The target was a DUF2383 domain-containing protein from Alphaproteobacteria.

Target sequence: MADTRTLQGLTQATYDTLAAYRSAHEAAHTGALEQTLERRISERTRTVNLLNDALEKRGGTRIDDASATAQAEGLIHAITDAFQDGDEAAAHRIENAETELCERYDKALADQTLDTSTRTTIERAAREVREGESFSHVLERQYG

Starting minibinder sequence: MTEEERERLRRRLEVIQDVVDPERPKNFPAWLEAGEIFLEGVRQGDPKMLAYKEEAERVYEKVTA

Predicted structure:
């Protein structure tokens, strides 16, 4: 049960980054950035599906909506973005979201009591999450 | 929109902002400026600002449920 809660929390956090990506995509003005964000959304969606499949197998409920906090963040950012460079705002928000998510994965994987199946699933998801964080720094340097 | 409606919406945005960053001072210069421009856009019937108003009402319901 503790492993299911860990997986549920990571799945929610991973899902919440899709809200950040969609908000960033709406703010972005440069076509290359928009296309990049579409690819990142697709990749992250597959990661969320992998996590949700594992969560469901353990008797958990699939995560299919952003948390209230992530929705609040999206709204606040949308209001403030109306008065800033949309590409810069998008890049900054993605970097912040990805860095924070990567830290959550690191903390979860530090738990030596995770069963093998849960650990393997989280490690598979972490591969894409770490690649996403690395790429988010590139975006920040280019558009930020 | 009436002044009462404007003030109600402002207070709801403050509740939403507190969810995002409860330790931040209430009167952030940038947030205050963006908020006033948003409220004026709603008053003027700007379609984008009206859509954000509707979203704010939905988010407010979620964060206060």
């Amino acid at each position: 049960m503790a492993d299911t809660r860990t997986l549920q929390g990571l799945t929610q956090a991973t899902y919440d980054t899709l809200a950040a990506y969609r908000s960033a995509h709406e703010a972005a003005h440069t076509g290359a950035l928009e296309q990049t964000l579409e690819r990142r959304i697709s990749e992250r969606t597959r990661t969320v599906n992998l996590l949700n499949d594992a969560l469901e197998k353990r008797g958990g409920t699939r995560i299919d909506d952003a948390s209230a906090t992530a929705q609040a963040e999206g709204l606040i950012h949308a209001i403030t973005d109306a008065f800033q460079d949309g590409d810069e705002a998008a890049a900054h928000r993605i970097e912040n979201a990805e860095t924070e998510l990567c830290e959550r994965y690191d903390k979860a994987l530090a738990d030596q009591t995770l069963d093998t199946s849960t650990r393997t699933t989280i490690e598979r998801a972490a591969r894409e999450v770490r690649e996403g964080e690395s790429f988010s720094h590139v975006l920040e340097r280019q558009y930020g | 929109m009436t002044e009462e409606e404007r003030e109600r919406l402002r207070r709801r945005l403050e509740v939403i902002q507190d969810v995002v960053d409860p330790e931040r001072p209430k009167n952030f210069p940038a947030w205050l400026e963006a908020g006033e421009i948003f409220l004026e856009g709603v008053r003027q019937g700007d379609p984008k600002m009206l859509a954000y108003k509707e979203e704010a009402e939905r988010v407010y319901e979620k964060v206060t449920a």

All structures here were computed rather than measured, so every effect on binding is a prediction.

## Design 1: Phe38Gln

The Phe38Gln mutant was predicted to bind the target far less avidly than the starting binder, which remained the current lead. Phe38, in the binder's second helix, had rested against target Ile79. With glutamine there, the binder could not be placed reliably. A polar amide was probably a poor substitute for an aromatic ring against this hydrocarbon side chain.

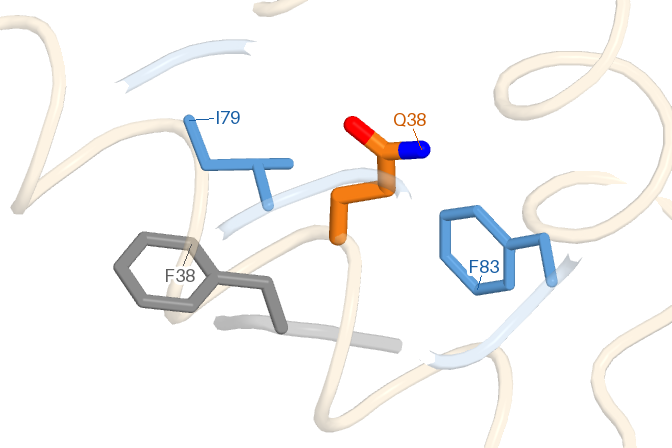
Phe38Gln, with the old side chain in gray, the new one in orange, and target Ile79 and Phe83 in blue. Here and below, any dashes link polar atoms that lie close in one sampled model; a bond that most other predictions lack is treated as absent in the text.

## Design 2: Val19Leu

Calculations indicated that Val19Leu strongly disfavored complex formation. Val19, in the binder's first helix, had only grazed target Thr69 and Ala72, yet the mutant had no convincing bound arrangement. Leucine is also hydrophobic but reaches farther, so the site may have lacked room for it.

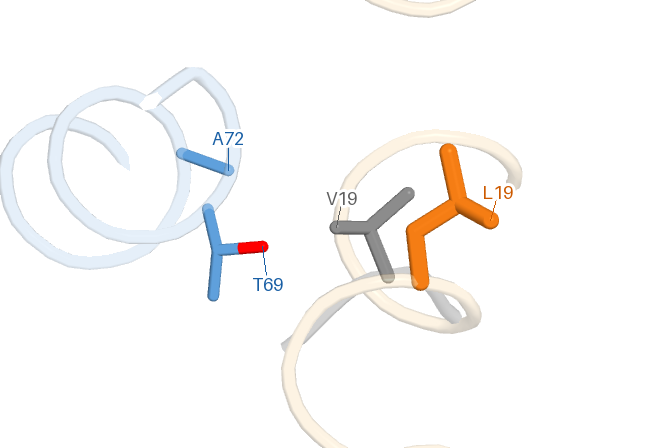
Val19Leu, superimposed on the current lead's pose, beside target Thr69 and Ala72.

## Design 3: Ile37Arg

The predicted effect of Ile37Arg was stronger binding. In the binder's second helix, arginine lay against target Phe83 as isoleucine had. New contacts appeared in the third helix, where binder Met49 met target Phe83 and binder Tyr52 met target Leu75 and Ile79. Arginine can cover an aromatic ring while keeping its charge exposed to water, and it may have let the binder settle differently. This design became the current lead.

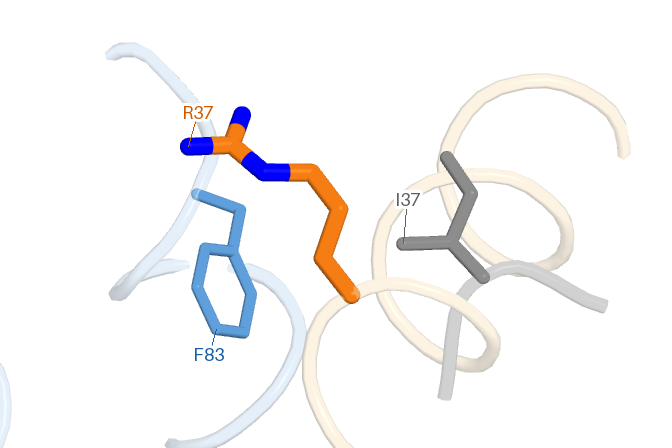
Ile37Arg beside target Phe83.

## Design 4: Ile16Trp

In the Ile16Trp variant, modeled recognition of the target was much poorer than in the current lead. Ile16, in the binder's first helix, had touched target Ala72 and Ile76, whereas tryptophan yielded no dependable complex. Its large indole ring was probably hard to fit so close to the target helix.

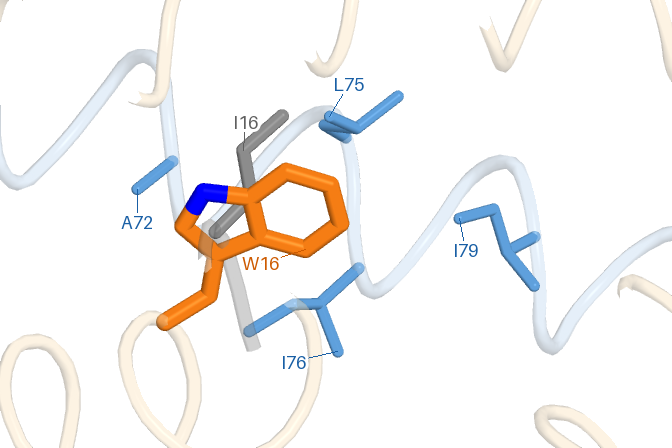
Ile16Trp with target Ala72, Leu75, Ile76 and Ile79.

## Design 5: Arg37Pro/Phe38Thr/Val59Phe

The binder was modified through Arg37Pro/Phe38Thr/Val59Phe, and its predicted affinity fell sharply. Binder Arg37 and Phe38 had covered target Phe83 and Ile79, respectively, while Val59 in the binder's third helix had met target Gln71, Ala72 and Leu75. No reliable placement emerged. Proline could have distorted the helix, threonine left a gap, or phenylalanine caused crowding, but these effects could not be separated.

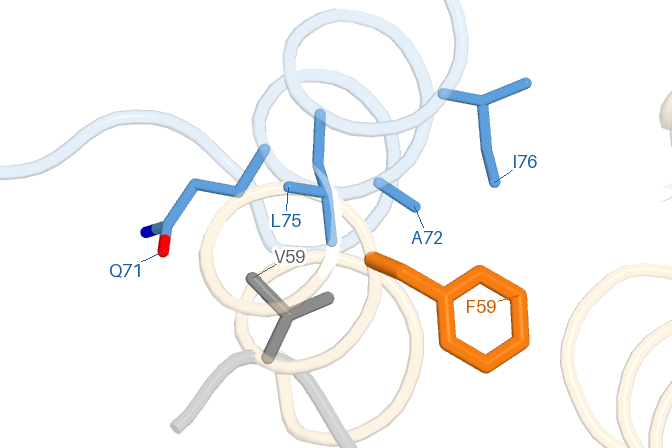
Val59Phe, overlaid on the current lead's pose, with target Gln71, Ala72, Leu75 and Ile76.

## Design 6: Ile16Asn

The Ile16Asn mutant was expected to bind much less avidly than the current lead. Isoleucine had offered a nonpolar surface to target Ala72 and Ile76, and asparagine left the binding mode uncertain. Together with the tryptophan result, this suggested that binder position 16 needed both hydrophobicity and a suitable shape.

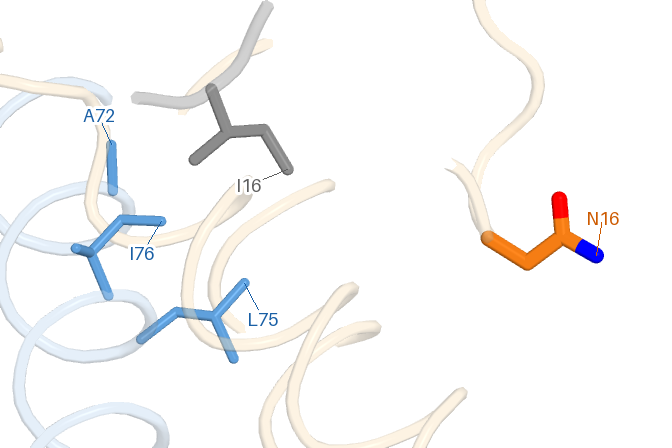
Ile16Asn, placed in the current lead's pose, near target Ala72, Leu75 and Ile76.

## Design 7: Asn27Ile/Phe38Tyr/Met49Ala

In the calculations, Asn27Ile/Phe38Tyr/Met49Ala heavily disfavored complex formation. Binder loop residue 27 had no lasting target contact in either form. Binder Tyr38 kept target Ile79 and added Phe83, but the short Ala49 side chain only brushed that ring. Elsewhere, binder Gln17 and Val20 lost target Ile76, and binder Tyr52 traded target Leu75 for Ala82. Either the added hydroxyl or the missing methionine could have unsettled the packing.

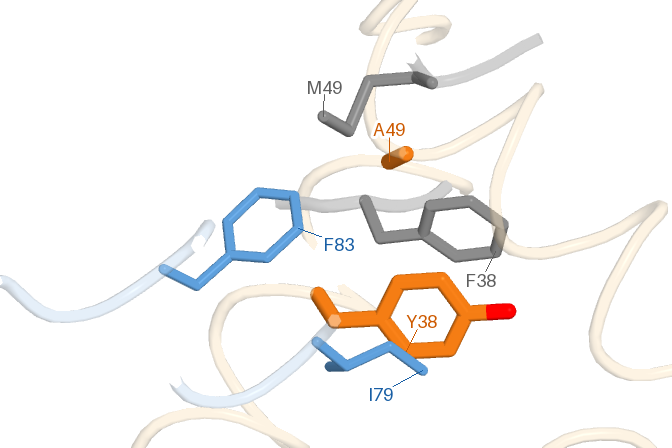
Phe38Tyr and Met49Ala with target Ile79 and Phe83.

## Design 8: Ile16Trp/Ala30Asn/Ala34Trp

The expected effect of Ile16Trp/Ala30Asn/Ala34Trp was far weaker binding. In the binder's second helix, Ala30 had skimmed target Gln84 and Ala34 had sat against target Phe83. The mutant gave no trustworthy complex. Ile16Trp alone had already done the same, so little could be concluded about either alanine mutation.

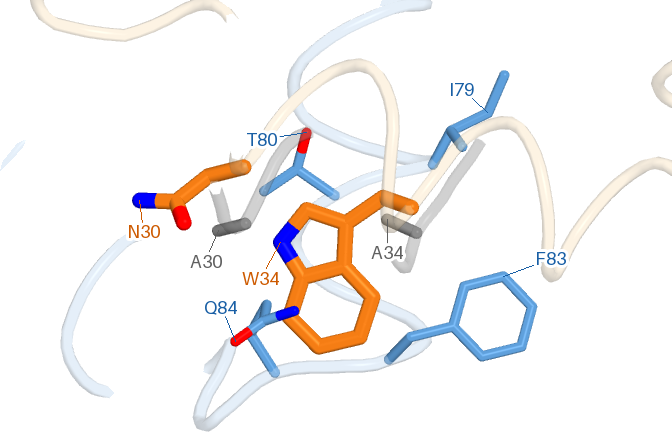
Ala34Trp and Ala30Asn, overlaid on the current lead's pose, with target Ile79, Thr80, Phe83 and Gln84.

## Design 9: Ala34Leu

In the Ala34Leu variant, predicted recognition of the target was about unchanged. Leucine kept alanine's contact with target Phe83 and also reached Ile79 and Thr80. However, binder Trp31 lost target Ile79, binder Lys62 lost its hydrogen bond to target Gln71, and binder Glu55 came near the like-charged target Glu26. The gains and losses may have canceled, and the mutation was not kept.

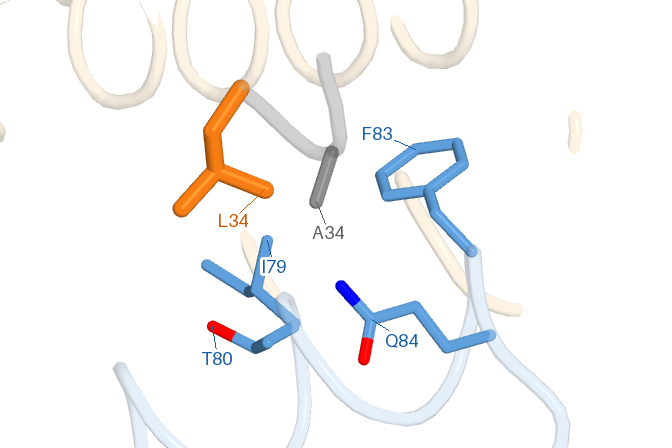
Ala34Leu with target Ile79, Thr80, Phe83 and Gln84.

## Design 10: Glu33Val/Lys48Gln/Lys62Gln

With Glu33Val/Lys48Gln/Lys62Gln, the binder's computed affinity dropped steeply. Its second-helix Glu33 had made no persistent target contact, and its third-helix Lys48 had scarcely reached target Glu26. Binder Lys62, however, had formed a salt bridge with target Asp65 and both touched and hydrogen-bonded to target Gln71. The mutant could not be positioned with confidence. Loss of the charge pair was a plausible cause, though it was not tested alone.

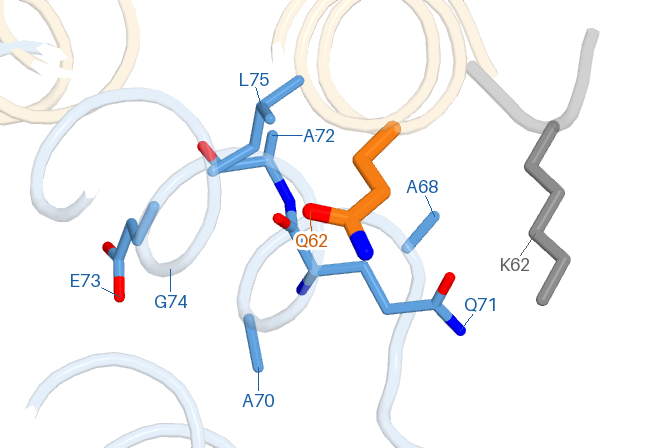
Lys62Gln, superimposed on the current lead's pose, near target Ala68, Gln71 and their neighbors.

## Design 11: Pro25Ile/Phe28His/Glu55Trp

The Pro25Ile/Phe28His/Glu55Trp mutant was predicted to bind more avidly than the current lead. Binder loop residues 25 and 28 made no consistent target contact before or after. In the third helix, Glu55 had rested only on target Leu75, whereas Trp55 spread across target Glu26, Gly74, Leu75 and Ala78. Small glycine and alanine residues leave space for a flat ring, and the mutation also removed a negative charge near an acidic target residue.

Binder Ala56 gained target Leu75, and binder Lys62 gained target Ala68 while losing its hydrogen bond to Gln71. Binder Val20 and Tyr52 lost target Ile76 and Leu75, respectively. Trp55 offered a possible explanation for the gain, but the loop mutations could also have contributed. All three joined Arg37 in the new current lead.

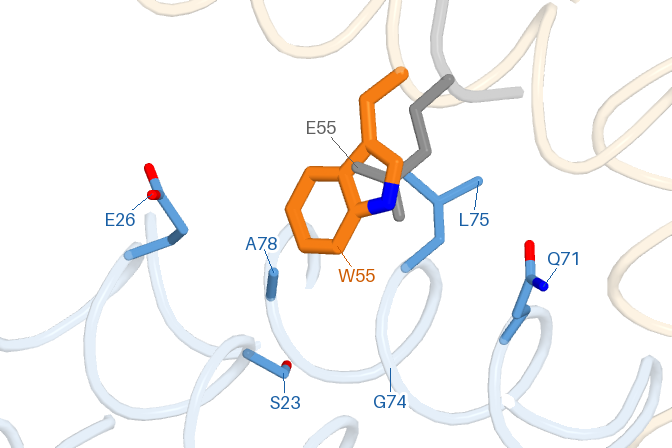
Glu55Trp with target Ser23, Glu26, Gln71, Gly74, Leu75 and Ala78.

## Design 12: Ile16Phe/Arg37Val/Phe38Trp

Calculations indicated that Ile16Phe/Arg37Val/Phe38Trp greatly disfavored complex formation. Binder Ile16 had nestled among target Ala72, Leu75 and Ile76, with binder Arg37 on target Phe83 and binder Phe38 on target Ile79. No credible bound structure remained. Crowding at position 16 would fit the earlier tryptophan result, although any of the mutations could have mattered.

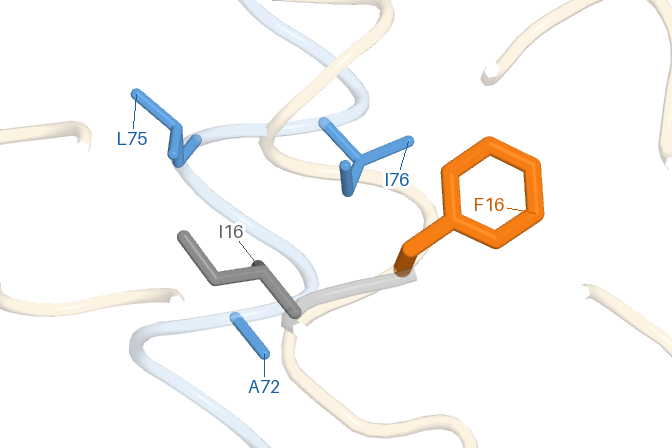
Ile16Phe, placed in the current lead's pose, with target Ala72, Leu75 and Ile76.

## Design 13: Val20Arg

The modeled effect of Val20Arg was that binding became neither clearly stronger nor weaker. Val20, in the binder's first helix, had touched target Ala72 and Glu73. Arginine lay along target Glu73 and Ile76 and hydrogen-bonded to His77, while binder Val19 and Val59 lost target Thr69 and Ala72, respectively. The new hydrogen bond apparently brought no net benefit, and the current lead kept valine.

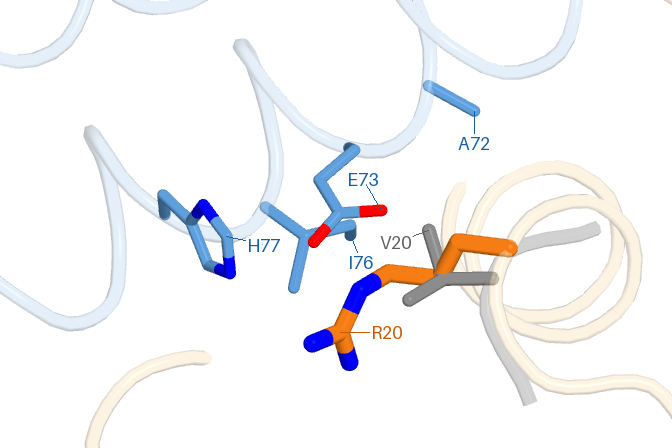
Val20Arg with target Ala72, Glu73, Ile76 and His77.

## Design 14: Ala30Leu/Trp31Phe/Arg37Lys

In the Ala30Leu/Trp31Phe/Arg37Lys variant, computed recognition of the target was far poorer. In the binder's second helix, Leu30 lost alanine's faint contact with target Gln84, Phe31 kept target Ile76 but exchanged Ile79 for Thr80, and Lys37 stayed on target Phe83. Binder Val19 also lost target Thr69. These modest shifts did not readily explain so large a decline.

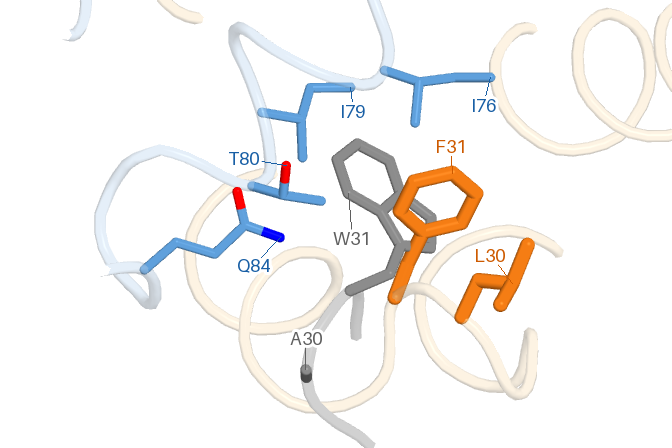
Trp31Phe and Ala30Leu with target Ile76, Ile79, Thr80 and Gln84.

## Design 15: Ile16Met

The binder was altered by Ile16Met, and its predicted affinity fell markedly. Methionine retained target Leu75 but not Ala72 or Ile76. Binder Val19, Trp55 and Lys62 also lost target Ala72, Glu26 and Ala68, respectively. Hydrophobicity alone therefore seemed insufficient: branched isoleucine probably seated the binder in a way that flexible methionine could not.

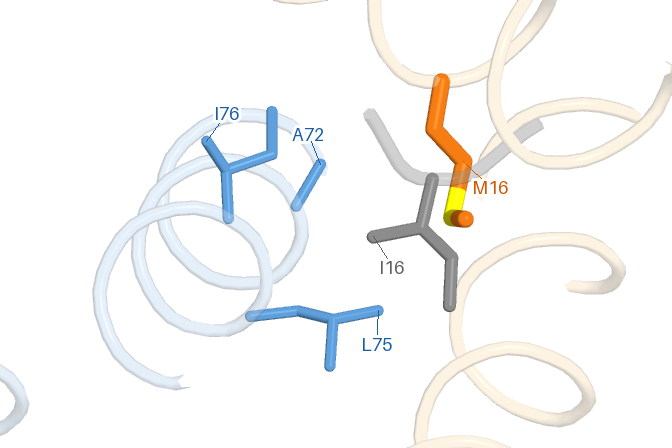
Ile16Met with target Ala72, Leu75 and Ile76.

## Design 16: Trp31Tyr/Tyr52Leu/Ala56Val

The Trp31Tyr/Tyr52Leu/Ala56Val mutant was expected to bind less avidly than the current lead. Binder Tyr31 held target Ile76 but not Ile79. Binder Leu52 kept target Ile79 but lacked tyrosine's contact with target Ala78 and its hydrogen bond to the target Glu26 backbone. Binder Val56 touched target Leu75 as alanine had, while binder Trp55 lost target Glu26. Reduced aromatic coverage and the missing hydrogen bond may both have contributed.

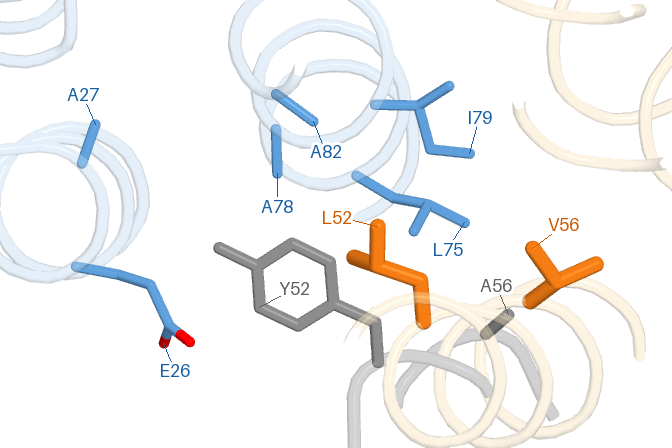
Tyr52Leu and Ala56Val with target Glu26, Ala27, Leu75, Ala78, Ile79 and Ala82.

## What the predictions favored

The best design was Design 11, which carried Pro25Ile/Phe28His/Ile37Arg/Glu55Trp. Its interface was modeled with confidence, and it was predicted to bind far better than the starting binder.

Final sequence: MTEEERERLRRRLEVIQDVVDPERIKNHPAWLEAGERFLEGVRQGDPKMLAYKEWAERVYEKVTA

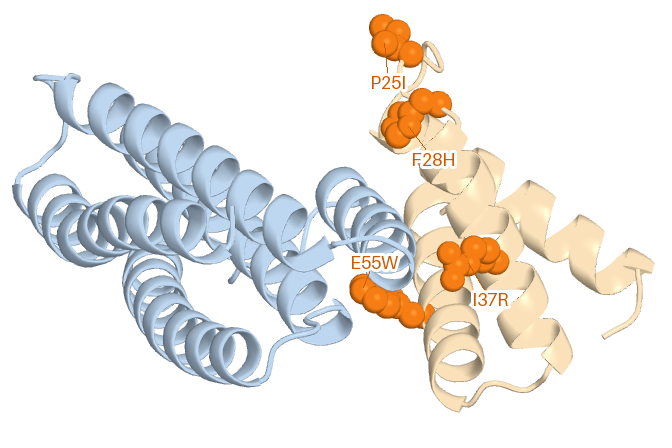
The final complex, with the target in pale blue, the binder in pale orange and the mutated side chains as orange spheres.

The predictions favored closely fitted nonpolar side chains along the target helix from Ala68 to Phe83. Near target Ala72, they preferred compact, beta-branched Ile16 and Val19 on the binder, with Val59 alongside. Target Ile76 and Ile79 were covered by the binder's aromatic Trp31 and Phe38. Target Phe83 was better served by arginine than isoleucine at binder position 37, with Met49 nearby.

In the binder's third helix, the favored design placed broad aromatics, Tyr52 and Trp55, by target Glu26 and Ala78, and a positive Lys62 opposite target Asp65. Support for these residues, and for Trp31, Met49 and Val59, came only from contacts and combined mutations.

Binder positions 20 and 34 tolerated arginine and leucine, respectively, without predicted gain. The clearest changes to avoid were a bulky, polar or unbranched side chain at binder position 16, the longer leucine at 19, and a polar replacement for the ring at 38.